The nanobody in these trials covered a patch of β-strands on a thioesterase superfamily protein from Cupriavidus, along with loops near both ends of that target's chain. The strands offered a mix of nonpolar and charged side chains, and the loops contained several glycines and prolines.

Target sequence: MADNTFMGEGTPARFATRLKLRNQDTDQFRHVNNAAIATFFEEARMAIFMQDTLADCMEDRHVVVAHLAIDFIAEIFYPGEIDVMTTPIRTGNTSFELTQALYAGGNLCARSSATCVLMDSKQGRPTRLPDPLRQQLVPPVPSACCDAS

Starting nanobody: QVQLVESGGGLVQPGGSLRLSCVASGFTLNSNRLLLMGWFRQAPGKEREGLSLIVDDFSDKTSYSDSVKGRFTISRDNAKNTVYLQMNSLKPEDTAVYYCVALVVESGPAYYYWGQGTQVTVSS

Predicted structure:
């Protein structure tokens, strides 16, 4: 029964980022403002690129966002914590696309779609995605433990 | 419990067509819990290859790998809780087990779920 490990049991998403809300993220009604939400999505993207396993291949590289769309779904209130789920959905030669979802108290509050380009920081031009980064941008495949038998 | 069940595979001649179906249970396709859904395949002796993805209702974006772009079309039917892969102009190199995949938010984290796969064989 080599493939039963795929049914009904999930593999955790690779990128989840928990952030603590700050009073400065809010307006006078303690509602988190839209600019802060964009910053939360950015923090979650940076968490991917700042991983120790990527440090060598990301030297003299930085990521720019070429396109960003945000859908504001529900209000978020201070105090509390939020979770941002980041999901790679496509890679190109120098670019990749991420979808992100922001949850507060288990409720979906915002989503984003971001098109990102990897830049050579010294030359200021797009550069090819290094293999360690490309590997991080692929959805995880469940363990094949039952395939051996 | 989230489950994905593929069907519609089989034997087909080069140049032919097949439509694969993936029936989801444990979540609904139009739910805010669904972050991503799509198709992968694995040919004998090869690593799993991503084919096509649908992002949720937020963008309704689709993407395709270069190997299938223009020949394969992903679609969905929310009423039947089913995602489809229409495969046209099939080639022998399309022979593989085809898997449905979904990224679904549970209480807390999100999880990738995979179906059991359906065999597609393209042979003259």
């Amino acid at each position: 029964m080599a493939d039963n490990t795929f049914m009904g049991e999930g593999t955790p998403a690779r990128f989840a980022t928990r952030l603590k809300l700050r009073n400065q993220d809010t307006d006078q009604f303690r509602h988190v403002n839209n600019a802060a939400i964009a910053t939360f999505f950015e923090e979650a993207r940076m968490a991917i690129f700042m991983q120790d396993t990527l440090a060598d291949c990301m030297e003299d590289r930085h990521v720019v966002v070429a396109h960003l769309a945000i859908d504001f779904i529900a209000e978020i209130f201070y105090p509390g914590e939020i979770d941002v789920m980041t999901t790679p959905i496509r890679t190109g030669n120098t670019s990749f696309e991420l979808t992100q979802a922001l949850y507060a108290g288990g409720n979906l509050c915002a989503r984003s779609s971001a098109t990102c380009v990897l830049m050579d920081s010294k030359q200021g031009r797009p550069t090819r995605l290094p293999d360690p980064l490309r590997q991080q941008l692929v959805p995880p495949v469940p363990s094949a433990c039952c395939d051996a038998s | 419990q989230v489950q994905l069940v593929e069907s519609g595979g089989g034997l087909v001649q080069p140049g032919g067509s097949l439509r694969l179906s993936c029936v989801a249970s444990g979540f609904t396709l139009n739910s805010n819990r669904l972050l991503l859904m799509g198709w992968f395949r694995q040919a004998p002796g090869k690593e799993r290859e991503g084919l096509s993805l649908i992002v949720d209702d937020f963008s309704d974006k689709t993407s395709y790998s270069d190997s299938v772009k223009g020949r394969f079309t992903i679609s969905r039917d929310n009423a039947k809780n089913t995602v489809y892969l229409q495969m046209n102009s099939l080639k022998p190199e399309d022979t593989a087990v085809y898997y449905c995949v979904a990224l679904v938010v549970e209480s807390g984290p999100a999880y990738y779920y995979w179906g059991q796969g359906t065999q597609v064989t393209v042979s003259s």

Residues are numbered sequentially along each chain, not by an antibody scheme. At the start, the binder's CDR1 lay against target Met85, Thr87 and Leu108, while CDR2 formed salt bridges with target Glu97 and Arg111. CDR3 ran along the target's N-terminal loop, pairing backbone to backbone with Thr11 and Ala13. All structures and effects on binding described here came from computation, not from experiment.

## Trial 1: Y113S

Y113S, in CDR3, was predicted to make the nanobody bind much more weakly. The tyrosine had rested on Gly8, Glu9 and Gly10 of the target, and with serine the binder could not be placed reliably. Glycines leave the backbone exposed to a flat ring, a contact that serine was probably too short to replace. The starting sequence remained the working design.

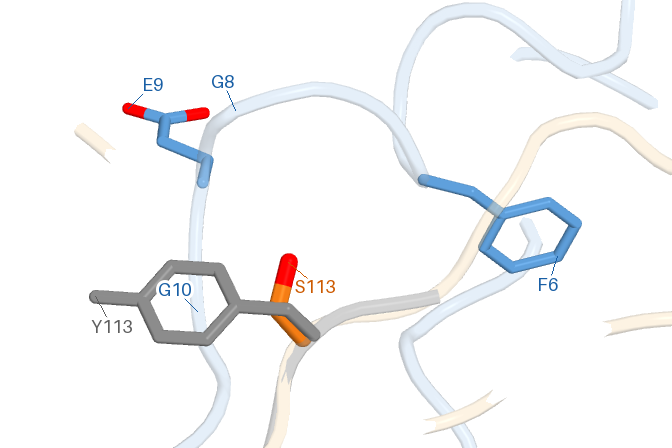
Y113S laid onto the earlier pose, with the old side chain gray, the new one orange, and target Phe6, Gly8, Glu9 and Gly10 blue. Only one of the repeated predictions is pictured each time, with dashes for its possible hydrogen bonds; the discussion ignores those that don't recur across predictions.

## Trial 2: L103S

The CDR3 change L103S was expected to hurt badly and was dropped. Leucine had sat against target Thr87, whereas the variant had no dependable binding geometry. A small polar group may have left that part of the strand uncovered.

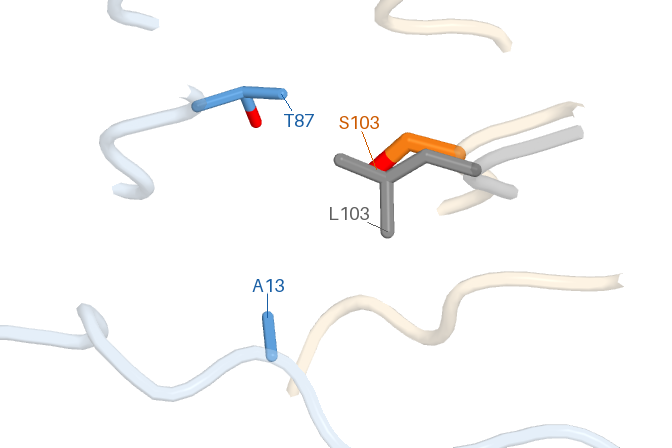
L103S beside target Ala13 and Thr87.

## Trial 3: Y111W

With Y111W, predicted binding was far weaker. This CDR3 tyrosine had lain along target Gly10, Thr11 and Pro12, and no convincing complex emerged with tryptophan. An aromatic ring alone was apparently not enough, perhaps because the larger one fitted the loop poorly. Tyrosine stayed.

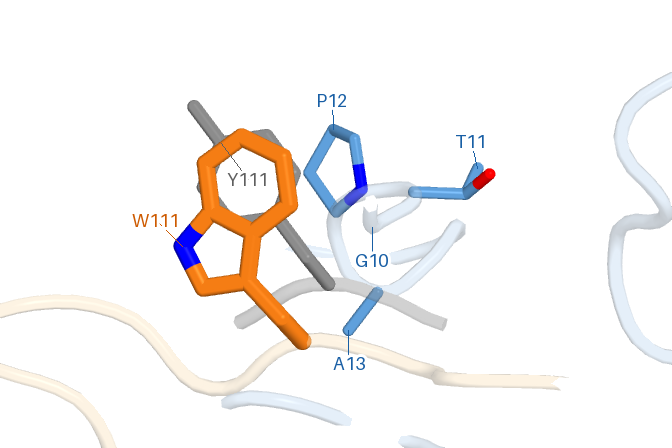
Y111W with target Gly10, Thr11, Pro12 and Ala13.

## Trial 4: F58R

The F58R variant was predicted to bind much more weakly and was set aside. In CDR2, Phe58 had leaned on target Asp71 and Arg111. Arginine could in principle pair with the aspartate, but it would also bring positive charge near Arg111. Repulsion was plausible, though the variant's placement was too uncertain to confirm it.

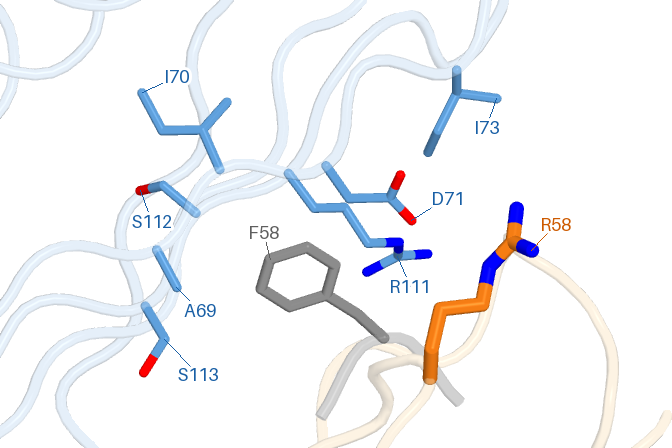
F58R laid onto the earlier pose, near target residues including Asp71, Arg111 and Ser113.

## Trial 5: N32H

A large loss in binding was predicted for N32H, so asparagine was retained. This CDR1 residue had touched target Leu108, and the histidine variant found no well-defined position on the target. The ring may have been too bulky, but the contacts did not settle the cause.

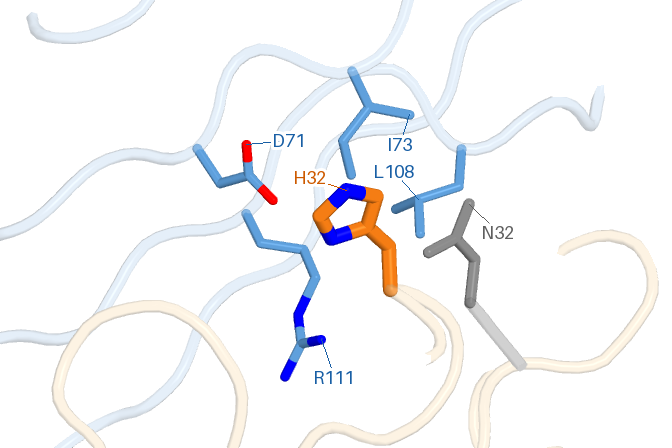
N32H near target Asp71, Ile73, Leu108 and Arg111.

## Trial 6: Y111D

Y111D was expected to hurt greatly and was rejected. It removed the ring that had covered target Gly10 through Pro12, and the resulting model was unreliable. Aspartate offers little surface to a proline and is costly to shield from water, either of which could explain the loss.

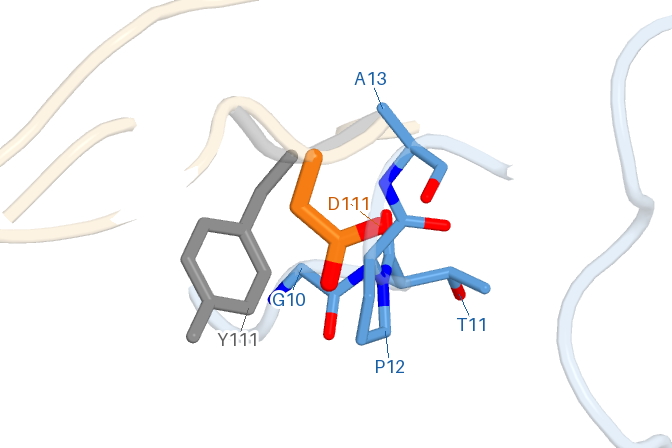
Y111D laid onto the earlier pose, beside target Gly10, Thr11, Pro12 and Ala13.

## Trial 7: L103W

L103W was predicted to weaken binding sharply. Leucine's contact with target Thr87 gave way to a complex too uncertain to interpret. Since both serine and tryptophan had fared badly, the site seemed to suit a medium-sized nonpolar side chain, and leucine was kept.

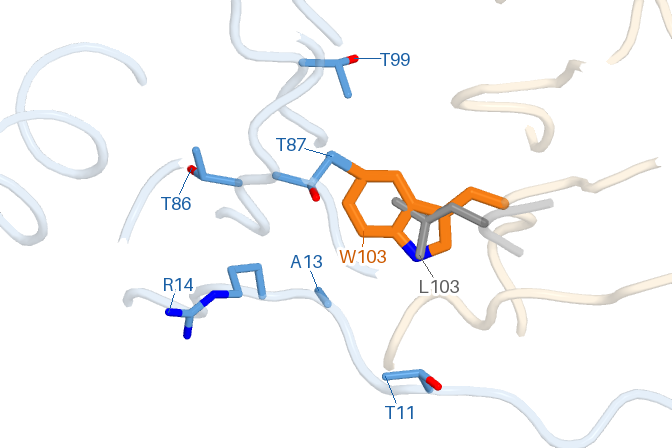
L103W among target residues including Ala13, Arg14, Thr87 and Thr99.

## Trial 8: L36F

The nanobody carrying L36F was predicted to bind more weakly, and the change was not kept. Both leucine and phenylalanine at this CDR1 position met target Thr87. The ring reached no new partner, and the contacts did not explain the decline.

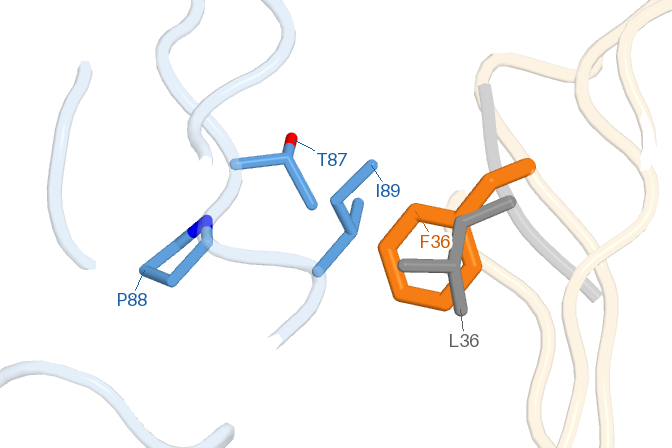
L36F beside target Thr87, Pro88 and Ile89.

## Trial 9: V105Y

With V105Y, the nanobody was predicted to bind much more tightly. Valine at this CDR3 position had reached only target Tyr103. Tyrosine kept that contact, spread across target Asp83, Met85 and Gly106, and hydrogen-bonded to Asp83. A broad ring with a polar tip probably suited this patch, where nonpolar surface adjoined an acidic group. The variant became the working design.

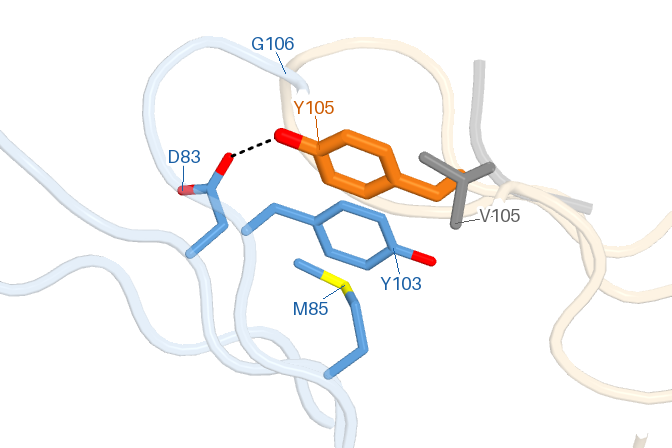
V105Y with target Asp83, Met85, Tyr103 and Gly106.

## Trial 10: G108D

G108D was expected to leave binding about the same. The CDR3 glycine had only grazed target Arg18, Asp83 and Met85, and aspartate made no lasting contact, although neighboring binder Pro109 settled against Met85. The added charge apparently found no partner, even with Arg18 nearby. The change was not carried forward.

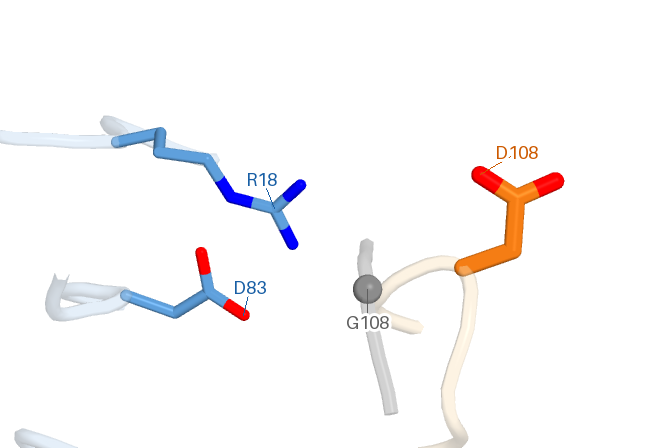
G108D near target Arg18 and Asp83.

## Trial 11: P109S

P109S was expected to help, and it joined V105Y in the working design. The CDR3 proline had brushed target Ala16 and Met85, and serine made similarly faint contact with these and with target Pro12 and Ala13.

The larger differences lay elsewhere, as the binder shifted. Its Phe40 exchanged target Pro139 for Met7 and Pro140, its Leu53 replaced its Arg48 against target Val141, and its Leu36 left target Thr87. Releasing proline's backbone constraint may have allowed a better overall fit.

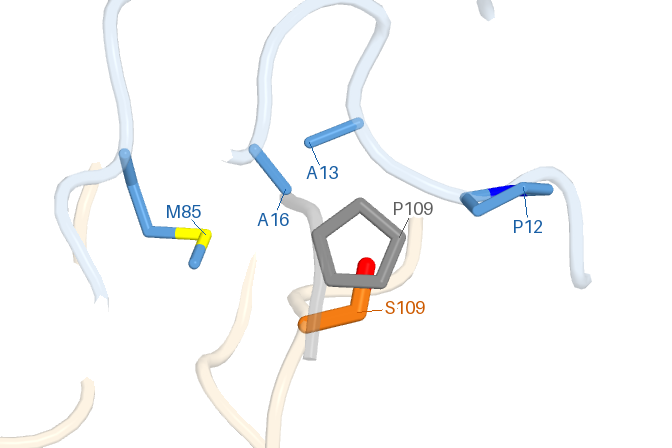
P109S with target Pro12, Ala13, Ala16 and Met85.

## Trial 12: F58T

Tighter binding was predicted for F58T. In the working design, phenylalanine had rested on target Arg111, whereas threonine hydrogen-bonded to target Asp71. Binder Asp56 also gained a backbone hydrogen bond to Arg111, and binder Phe40 and Ala110 met target Val141 and Met85, respectively. A small, neutral hydroxyl-bearing residue seemed to suit this charged patch better than a ring or an arginine. The working design became V105Y/P109S/F58T.

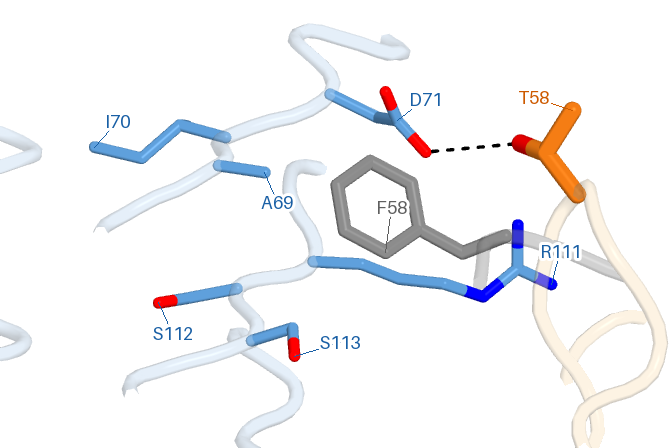
F58T among target residues including Asp71, Arg111 and Ser113.

## Trial 13: Y111S

The Y111S variant was predicted to bind far more weakly and was discarded. Tyrosine had covered target Pro12, but serine only skimmed target Asp3. The binder moved and picked up contacts with target Arg14, while its losses included the backbone pairing of its Ala110 with target Ala13. Together with the tryptophan and aspartate results, this suggested that tyrosine held CDR3 in register with the loop.

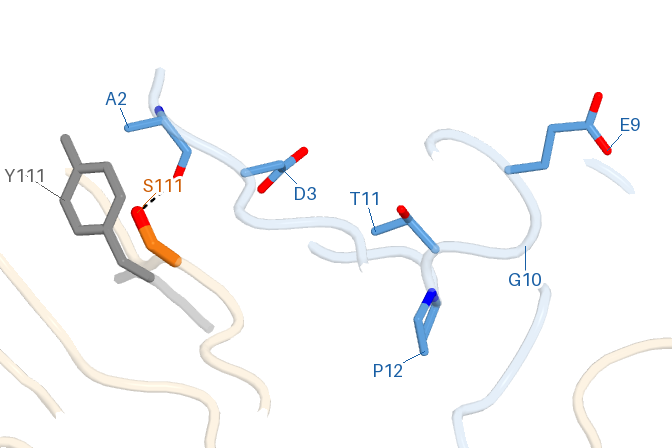
Y111S with target residues including Asp3, Thr11 and Pro12.

## Trial 14: Y105I

Y105I was expected to hurt severely, so tyrosine remained. The change removed the hydroxyl bonded to target Asp83 and the ring lying over Met85 and Tyr103, and no trustworthy arrangement was found. Like valine, isoleucine probably lacked the reach and polar tip for this patch.

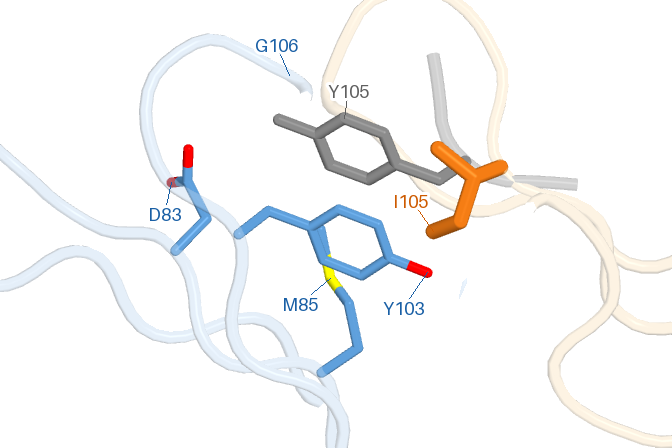
Y105I beside target Asp83, Met85, Tyr103 and Gly106.

## Trial 15: D57H

For D57H, in CDR2, the prediction was weaker binding. Aspartate had made only glancing contact with target Arg111, while histidine hydrogen-bonded to it. However, the binder shifted, its Asp56 lost the backbone bond to that arginine, and its contacts around target Val141 were rearranged. The new bond may not have repaid these disturbances or the loss of negative charge near Arg111. Aspartate stayed.

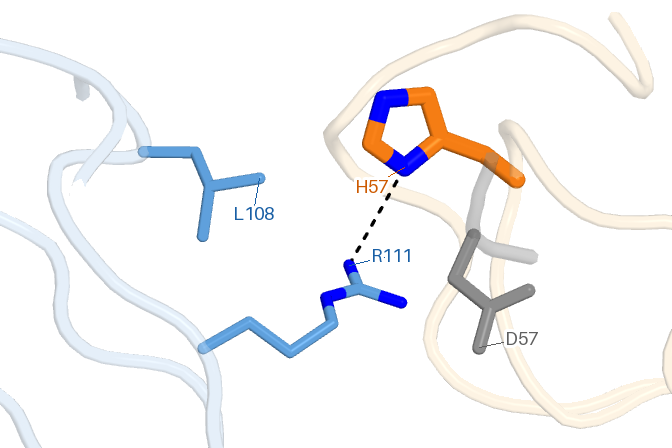
D57H, with the old binder laid onto the new pose, near target Leu108 and Arg111.

## Trial 16: G108W

G108W was predicted to weaken binding and was left out. Tryptophan preserved the backbone hydrogen bond that glycine by then made to target Asp83, and added contact with target Arg18. Yet the binder moved, its Thr58 lost the bond to target Asp71, and its Phe40 and Leu53 left target Val141. Accommodating the ring seemed to cost more than the new contacts returned.

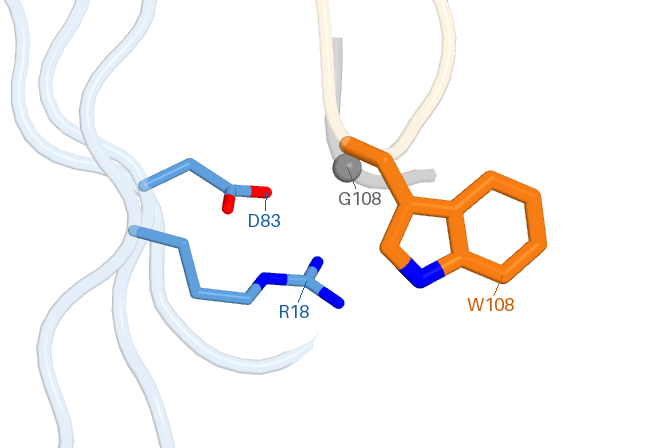
G108W beside target Arg18 and Asp83.

## Trial 17: Y113E

The change Y113E was expected to hurt and was not adopted. Tyrosine by this stage touched target Glu9 only lightly, and glutamate placed a second negative charge close to it. Repulsion likely outweighed a new hydrogen bond between binder Lys61 and target Ser113.

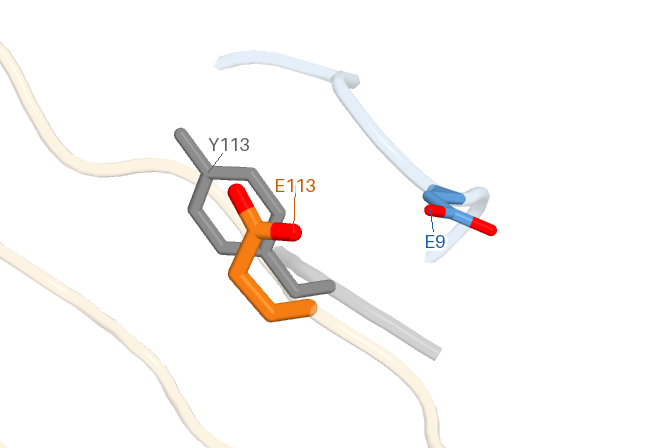
Y113E next to target Glu9.

## Trial 18: Y112L

With Y112L, the nanobody was predicted to bind more weakly. This CDR3 position kept its backbone bond to target Thr11, but the side chain traded target Phe6 for Pro140. As the binder shifted, it gained contacts with target Gly10, Thr11 and Thr87, while its Asp66 lost target Ala144 and its Trp114 lost target Met7. The aromatic contact with Phe6 may have helped hold the terminal loops in place. Tyrosine was retained.

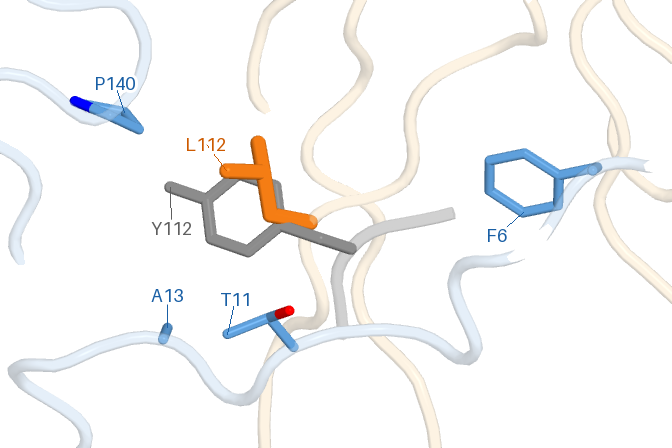
Y112L with target Phe6, Thr11, Ala13 and Pro140.

## What the predictions favored

The best design overall was F58T/V105Y/P109S, predicted to bind much more tightly than the starting nanobody, with a confidently modelled interface.

Final sequence: QVQLVESGGGLVQPGGSLRLSCVASGFTLNSNRLLLMGWFRQAPGKEREGLSLIVDDTSDKTSYSDSVKGRFTISRDNAKNTVYLQMNSLKPEDTAVYYCVALVYESGSAYYYWGQGTQVTVSS

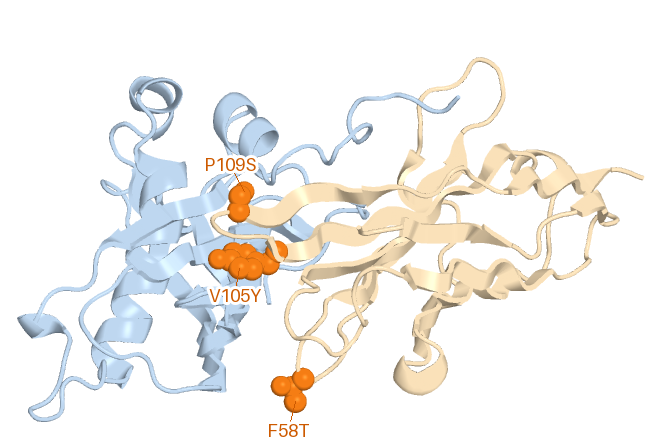
The whole final complex, with the target pale blue, the binder pale orange, and the side chains changed by F58T/V105Y/P109S as orange spheres.

On the target's strands, the predictions most clearly favored tyrosine at binder position 105, covering target Met85 and Tyr103 while bonding to Asp83. At binder position 58 they preferred a small, neutral hydrogen-bonding partner for target Asp71. Nearby, binder Asp56 and Lys61 formed salt bridges with target Arg111 and Glu97, though neither was varied.

Along the target's N-terminal loop, they favored tyrosines at binder positions 111, 112 and 113, with backbone pairing to target Thr11 and Ala13 intact. Serine was preferred over proline at binder position 109, apparently through its effect on the overall fit.

The predictions argued against extra bulk at binder positions 32, 36 and 103, against shrinking Leu103 to serine, and against tryptophan at 108, where aspartate was tolerated. They also disfavored putting arginine at binder position 58 or replacing Asp57 with histidine, both near target Arg111, and placing an acidic side chain beside target Glu9.